# Reading side-chain replacements in a minibinder against Sca_1229

The target is Sca_1229, a UPF0297 protein from Staphylococcus carnosus. The site considered here is mostly helical and mixes nonpolar, polar and charged side chains.

Target sequence: MNNYDKTMRFNLDDVPKENVKSVLTNVYNTLKERGYDPVNQIVGYLLSGDPAYIPRHNEARNQIRRIDRDEIMEELVSNYLNASKDN

Starting binder: PSPLVRRFYREQVAAGNVEAAELVAAVLRVQEAKETGSEAAIRLVRSPENRRLLPRVVEDFFEKEGELPKREGAANQ

Structure prediction before any mutation:
């Protein structure tokens, strides 16, 4: 059994884009783990732009800061609109 | 500017669902102004009516991802 598993992280061109969903899921779980209400903290970040709403644990602050807030907003609104209709 | 977003807007207006239609119109207006600007989008979300929708928009996202429970039997221990 031979598994030469090399995890290569420097090959960002081939990585499926780290999408908003992955980052938001990590942020949600980190906030819940730390005893916060994740929805309230994410809303506070979106409204204020203050990264202090998001803890640094699990890279959560770094990850969410790499996405423009308008990209986060567009993903959330698009998801809401799709769920609000039987499409 | 997504064709699905425009179609959804028209359907909400036809159904009389003014709050959802206003949110969609605000998003479309930001995109058509070519302001990628997070600040313009954030300012639109801060309006009183769009602001009420933001927590529900976030909750809906996490309900679909399975992170937030669908029911809140909060009065039980």
């Amino acid at each position: 059994m031979n598994n030469y598993d090399k995890t290569m992280r420097f090959n960002l061109d081939d990585v499926p884009k780290e999408n908003v969903k992955s980052v938001l899921t990590n942020v949600y779980n980190t906030l819940k783990e730390r005893g916060y209400d994740p929805v309230n903290q994410i809303v506070g970040y979106l409204l204020s732009g203050d990264p202090a709403y998001i803890p640094r644990h699990n890279e959560a602050r770094n990850q969410i800061r790499r996405i423009d807030r308008d990209e986060i907003m567009e993903e959330l609104v698009s998801n809401y609109l799709n769920a609000s209709k039987d499409n | 500017p997504s064709p699905l977003v425009r179609r959804f807007y028209r359907e909400q207006v036809a159904a009389g669902n003014v709050e959802a239609a206003e949110l969609v119109a605000a998003v479309l207006r930001v995109q058509e102004a070519k302001e990628t600007g997070s600040e313009a989008a954030i300012r639109l979300v801060r309006s009183p009516e769009n602001r009420r929708l933001l927590p529900r928009v976030v909750e809906d996202f996490f309900e679909k991802e399975g992170e937030l429970p669908k029911r809140e039997g909060a009065a039980n221990q």

This 77-residue minibinder begins with no reliably predicted placement on the target. All structures and outcomes below come from computation, not from experiment.

## Trial 1

Should V45Y with K64V be avoided?

Prediction: Probably; binding seems to drop, so the start remains the best design so far.

The binder gains an aromatic ring in helix 3 and loses a positive charge in helix 4. Neither version docks convincingly, so contacts cannot explain the result.

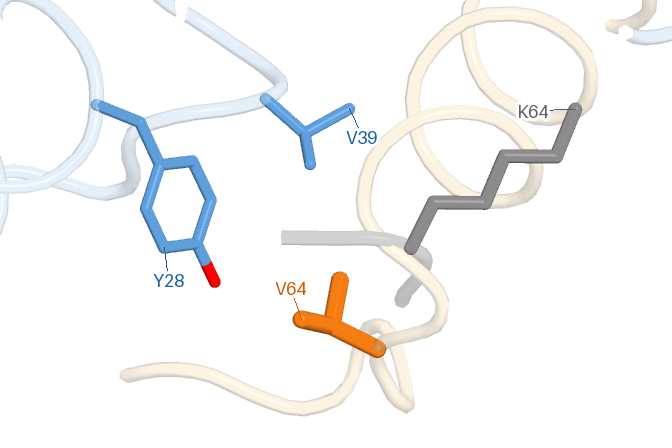
K64V near target Tyr28 and Val39, with the old binder overlaid on the new pose, the old side chain gray, the new one orange and target residues blue. These views use one predicted model apiece and draw its polar contacts as dashes; the text follows the consensus of the predictions, so the two can differ.

## Trial 2

Keep, cut or indifferent: what is the call on V24Y, G37H, D60Q and L68V?

Prediction: Indifferent; computed binding is about flat, and the start is retained.

These replacements span the binder's helix 2, helix 4 and loops, yet its placement stays uncertain.

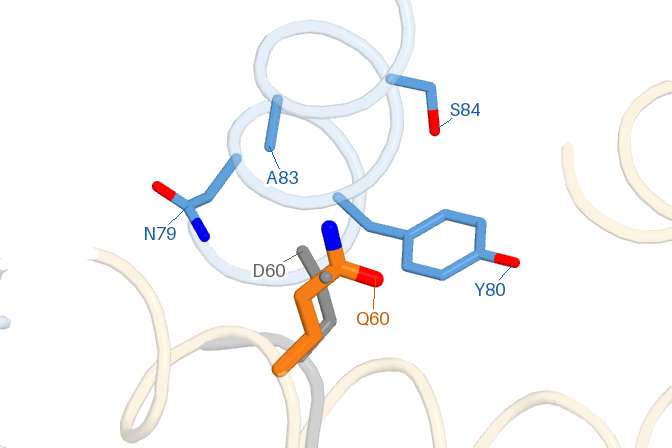
D60Q with target Asn79, Tyr80, Ala83 and Ser84.

## Trial 3

How does the variant with F8W and V57L fare against the best design so far?

Prediction: It fares far better, and both replacements are carried forward.

A well-defined complex appears. Binder Trp8, in helix 1, rests against target Val77, Ser78 and Leu81, while binder Leu57, in helix 4, meets target Val77 and Tyr80. The larger side chains plausibly fill space around this mostly nonpolar patch, though neither can be credited alone.

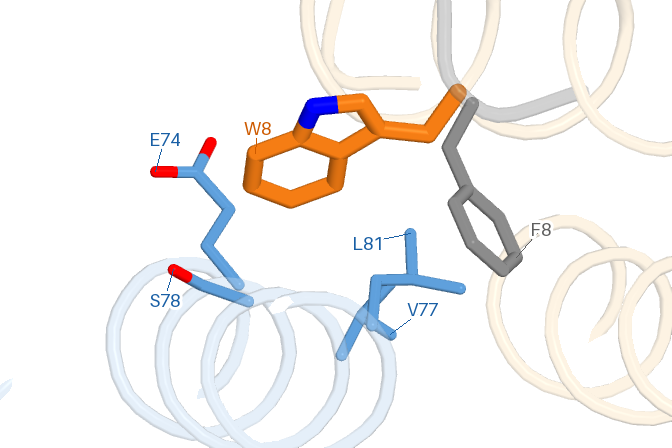
F8W with target Glu74, Val77, Ser78 and Leu81, the old binder overlaid on the new pose.

## Trial 4

Would the binder bind better or worse after E19R and E67L?

Prediction: Far worse, as modelled; neither is kept.

In binder helix 2, Glu19 grazes target Tyr80, whereas Arg19 finds no lasting partner. Binder loop residue 67, as leucine, still meets target Tyr28, adds a backbone hydrogen bond to it and reaches target Thr25. However, the binder shifts, and its Ser2 and Val5 lose target Glu74, which may outweigh the gains.

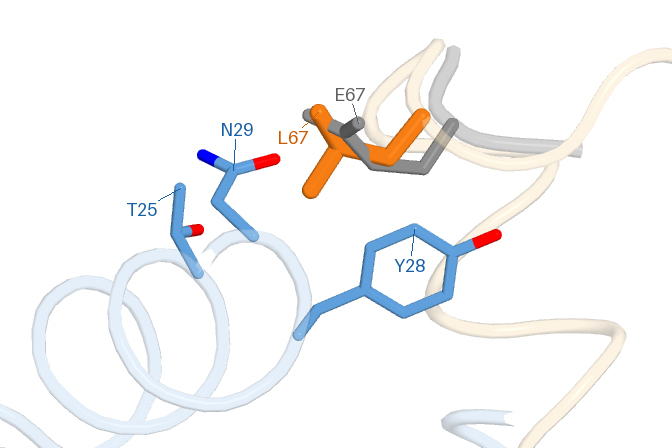
E67L with target Thr25, Tyr28 and Asn29.

## Trial 5

Is S2R with A75Y a downgrade from the best design so far?

Prediction: Yes, a large one, and both are dropped.

Binder Ser2 hydrogen-bonds to target Glu74, while binder Ala75 only brushes target Asn87. With both loop residues enlarged, no dependable complex emerges. Arginine might seem suited to a glutamate, but it may not reproduce serine's close fit.

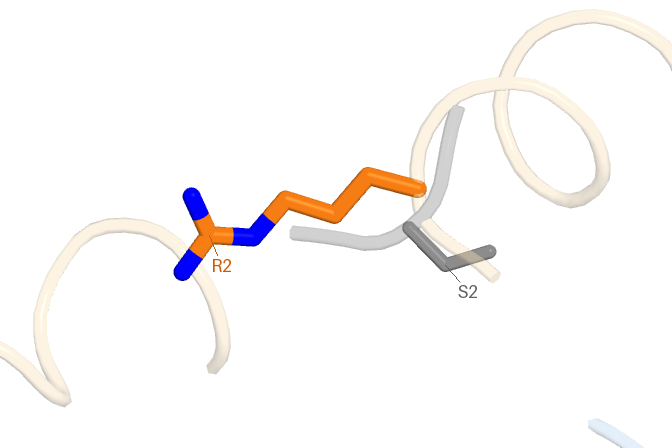
S2R, the old binder overlaid on the new pose, with no target residue near enough to draw.

## Trial 6

Do Q31M and D60S make a tighter or looser binder than the best design so far?

Prediction: Looser, by computation; neither is kept.

In binder helix 2, Met31 lies against target Asp70 and Met73, as glutamine does. In binder helix 4, Asp60 hydrogen-bonds to target Asn79 and leans on target Tyr80; serine offers only a backbone bond to that asparagine. Binder Lys34 and Lys64 also lose contacts, and gains elsewhere, including a salt bridge to target Lys32, apparently fail to compensate.

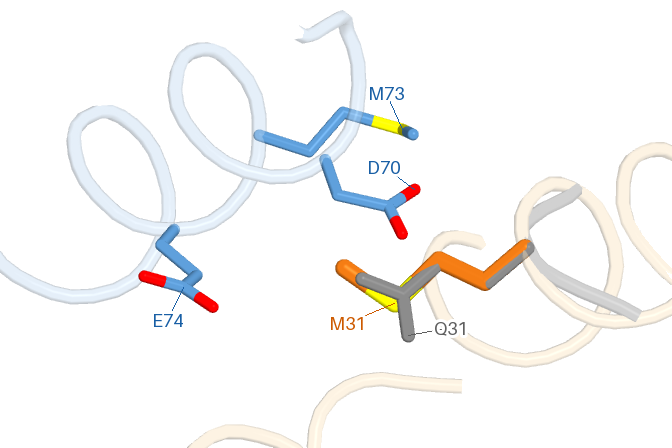
Q31M with target Asp70, Met73 and Glu74.

## Trial 7

Should the combination of Q31M, L54M, K64S and E67F be avoided?

Prediction: Yes, expected binding drops sharply, so it is set aside.

All four original residues touch the target. In binder helix 4, Leu54 covers target Val43 and Leu47, and binder Lys64 hydrogen-bonds to the backbone of target Asn79. The variant cannot be placed reliably, and no single replacement can be blamed.

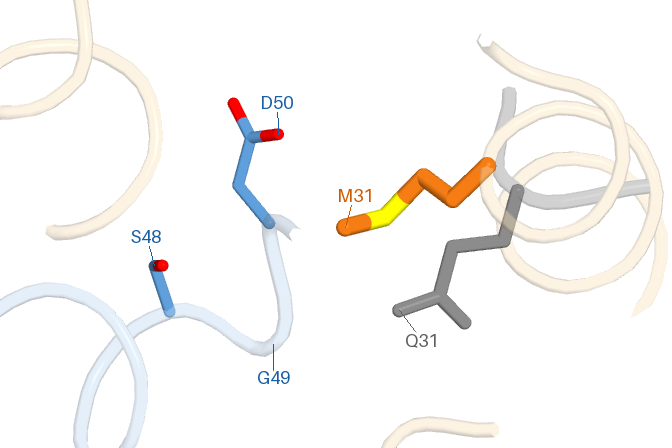
Q31M with target Ser48, Gly49 and Asp50, the old binder overlaid on the new pose.

## Trial 8

What is the call on K64Q with E65Q: keep, cut or indifferent?

Prediction: Cut; modelled binding worsens greatly.

In binder helix 4, Lys64 bonds to the backbone of target Asn79, and neighbouring Glu65 forms a salt bridge with target Lys21. Glutamines remove both charges, which may be why the docking becomes uncertain.

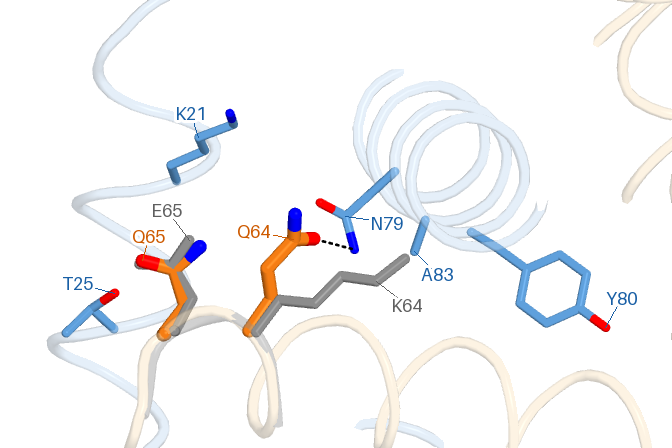
K64Q and E65Q with target Lys21, Thr25, Asn79, Tyr80 and Ala83.

## Trial 9

How does V27L with F61Y fare compared with the best design so far?

Prediction: It fares far worse and is discarded.

Binder Val27, in helix 2, contacts target Met73 and Val77. Binder Phe61, in helix 4, nestles among target Lys21, Leu24, Leu76 and Asn79. The variant has no clear pose, perhaps because these spaces poorly accommodate extra bulk or a hydroxyl.

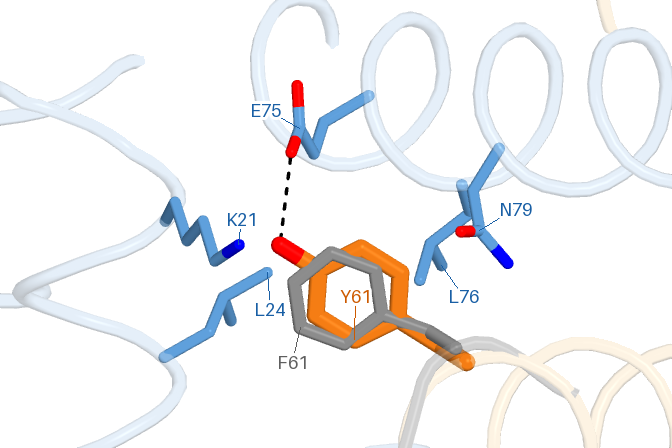
F61Y with target Lys21, Leu24, Glu75, Leu76 and Asn79.

## Trial 10

Would binding be better or worse after L68M and Q77N?

Prediction: Much worse, as computed; neither is kept.

Both sit in the binder's tail, where Leu68 skims target Tyr28 and binder Gln77 has no stable partner. Such sparse contacts do not explain why the variant lacks a trustworthy placement.

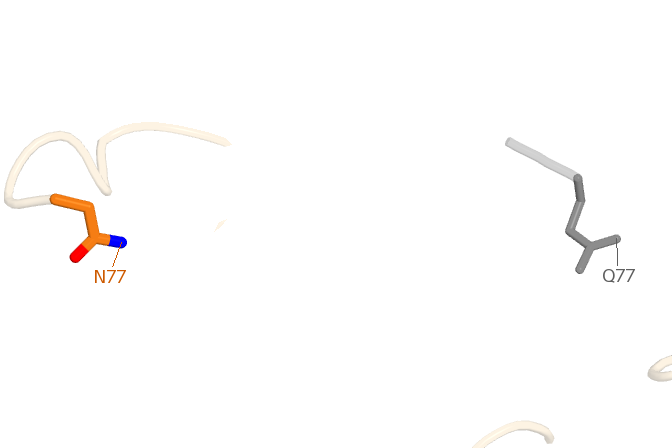
Q77N, the old binder overlaid on the new pose, with no target residue within drawing range.

## Trial 11

Should E59V with Q77L be considered a downgrade?

Prediction: Yes, a steep one; the best design so far stands.

Binder Glu59, in helix 4, rests on target Val39, while the binder's terminal Gln77 makes no lasting contact. Valine might seem a natural partner for valine, yet the docking becomes unreliable, for reasons the contacts leave unclear.

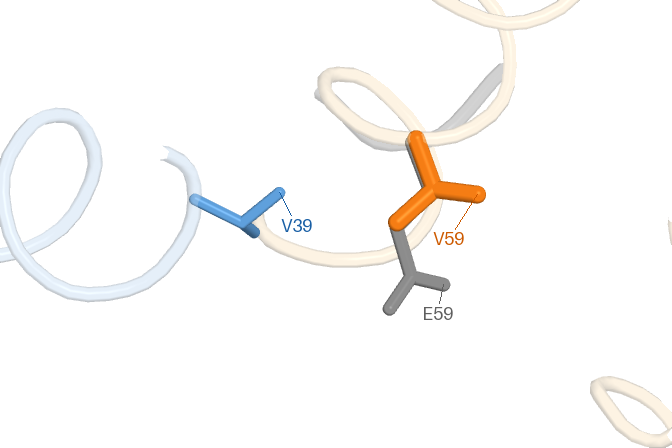
E59V with target Val39.

## Trial 12

Is the variant with W8L and E35N a tighter or looser binder?

Prediction: It is expected to be looser and is not retained.

Binder Trp8 spans target Val77, Ser78 and Leu81, but leucine reaches only the last. In binder helix 2, Asn35 gains a glancing contact with target Asp70, while binder Lys34 loses target Arg69. Either loss of packing could contribute.

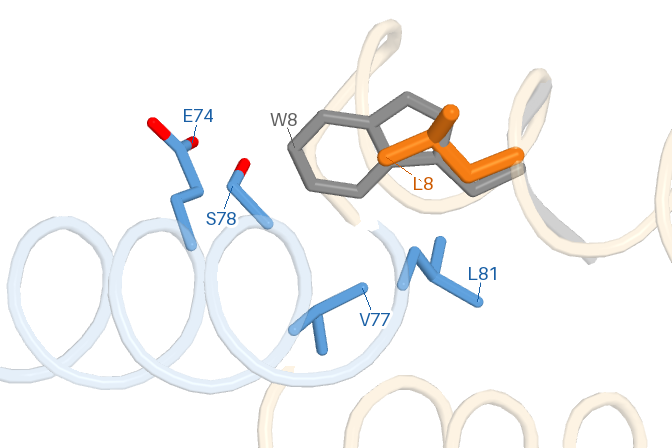
W8L with target Glu74, Val77, Ser78 and Leu81.

## Trial 13

Should W8L with Q31M be avoided?

Prediction: Not necessarily; the pair is about neutral, though not carried forward.

Here binder Leu8 reaches both target Val77 and Leu81, and binder Met31 preserves contact with target Asp70 and Met73. Binder Lys64 gains hydrogen bonds to target Tyr80 and Asn82, possibly offsetting losses elsewhere. This suggests that neither replacement is harmful in every setting.

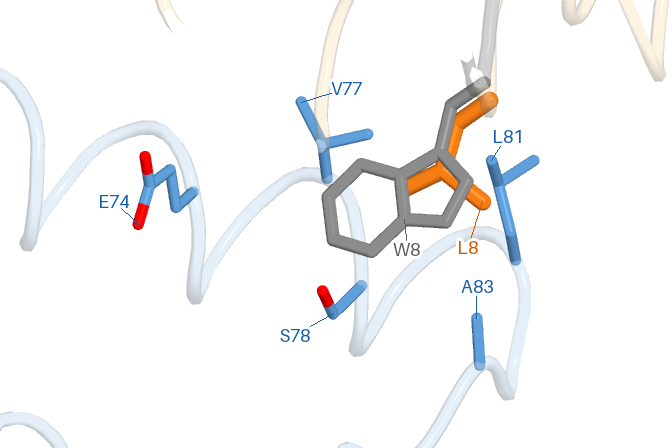
W8L with target Glu74, Val77, Ser78, Leu81 and Ala83.

## Trial 14

Keep, cut or indifferent: where does V45M with K64V belong?

Prediction: Cut; computed binding falls a long way.

Binder Val45, in helix 3, touches target Leu47, and binder Lys64 engages target Asn79 and Ala83. The variant docks unconvincingly. Methionine may crowd its space, and valine cannot supply lysine's side-chain hydrogen bond.

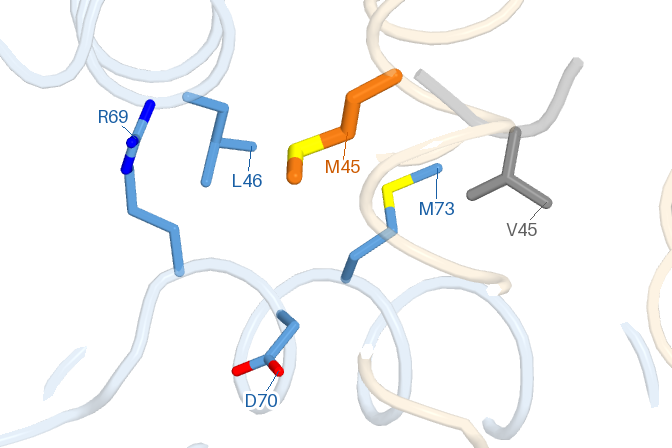
V45M with target Leu46, Arg69, Asp70 and Met73, the old binder overlaid on the new pose.

## Trial 15

How does Q12M with V24F fare against the best design so far?

Prediction: It fares much worse, and both are left behind.

Binder Gln12, in helix 1, meets target Leu81, and binder Val24, in helix 2, meets target Val77. No well-defined complex remains after the replacements, possibly because a phenyl ring overfills an already occupied patch.

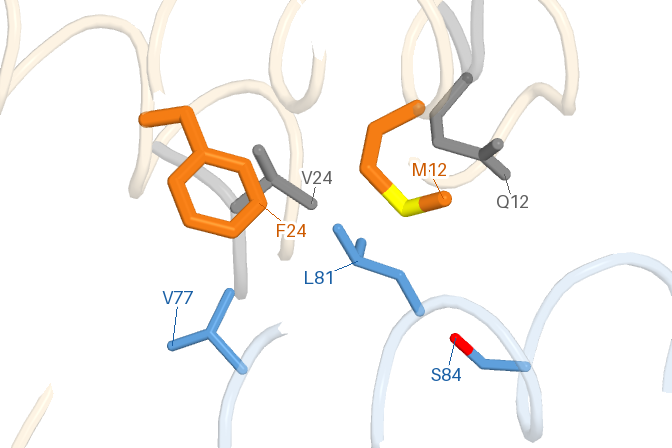
V24F and Q12M with target Val77, Leu81 and Ser84.

## Trial 16

Would the binder bind better or worse after V45A and E67F?

Prediction: Better, as modelled; both are carried forward.

Binder Phe67 keeps the loop's contact with target Tyr28 and adds target Thr25, plausibly offering a better nonpolar surface than glutamate. In helix 3, binder Ala45 hardly reaches target Leu47, but binder Val30 now does. Binder Leu57 gains target Leu76, while binder Val58 loses target Val43. The replacements' separate contributions are unknown.

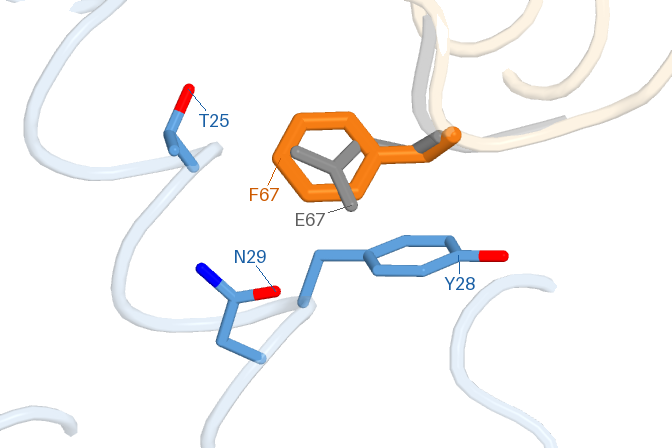
E67F with target Thr25, Tyr28 and Asn29.

## Trial 17

Are L23I, P55T, E65L and F67L together a downgrade?

Prediction: No, an upgrade, and all four are kept.

In helix 2, binder Ile23 preserves contact with target Tyr80. In helix 4, binder Thr55 touches target Val43 more lightly than proline, and binder Leu65 gives up the salt bridge to target Lys21. Binder Leu67 retains target Thr25 and Tyr28, adding a backbone hydrogen bond to the latter, and binder Arg51 gains a hydrogen bond to target Asn40. These bonds, or removing proline from a helix, may outweigh the losses.

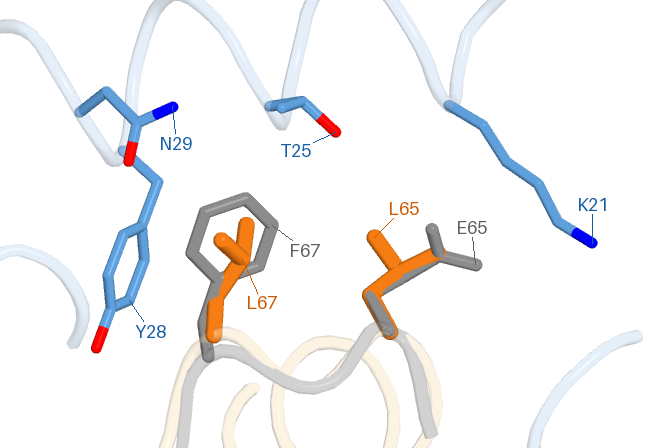
F67L and E65L with target Lys21, Thr25, Tyr28 and Asn29.

## What this target wants from a binder

The best design overall comes from trial 17 and is predicted to be far better than the start. It carries F8W, L23I, V45A, P55T, V57L, E65L and E67L.

Final sequence: PSPLVRRWYREQVAAGNVEAAEIVAAVLRVQEAKETGSEAAIRLARSPENRRLLTRLVEDFFEKLGLLPKREGAANQ

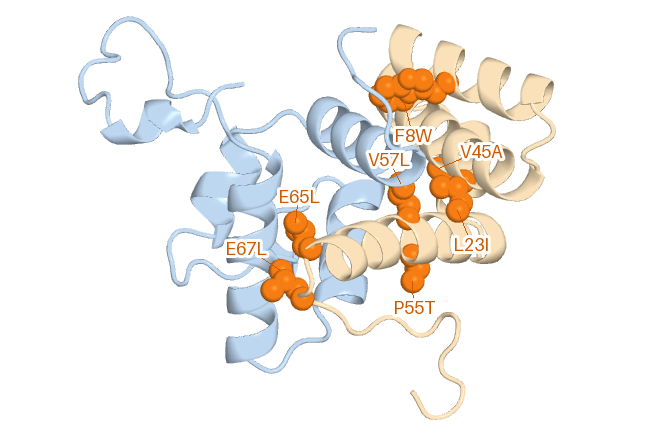
The final complex, with the target pale blue, the binder pale orange and side chains that differ from the start as orange spheres.

The predictions favor nonpolar coverage of target Met73, Leu76, Val77, Tyr80 and Leu81, supplied by binder Trp8, Ile23, Val24, Val27 and Leu57, with leucine sometimes tolerated at position 8. Binder Phe61 and Phe62 bring aromatic rings to target Leu24, while binder Leu54 and Val58 cover target Leu47 and Val43. Phenylalanine or leucine at binder position 67 appears to suit target Thr25 and Tyr28, although each also occurs in a losing combination.

Around this core, the predictions favor polar partners: binder Ser2 for target Glu74, binder Gln31 and Lys34 for target Asp70, binder Arg51 for target Asn40, and binder Lys64 for the target backbone at Asn79 and Tyr80. They argue against replacing binder Lys64 or enlarging binder positions 2, 24, 27, 45 and 61, with the caution that each of these warnings rests on replacements made in combination.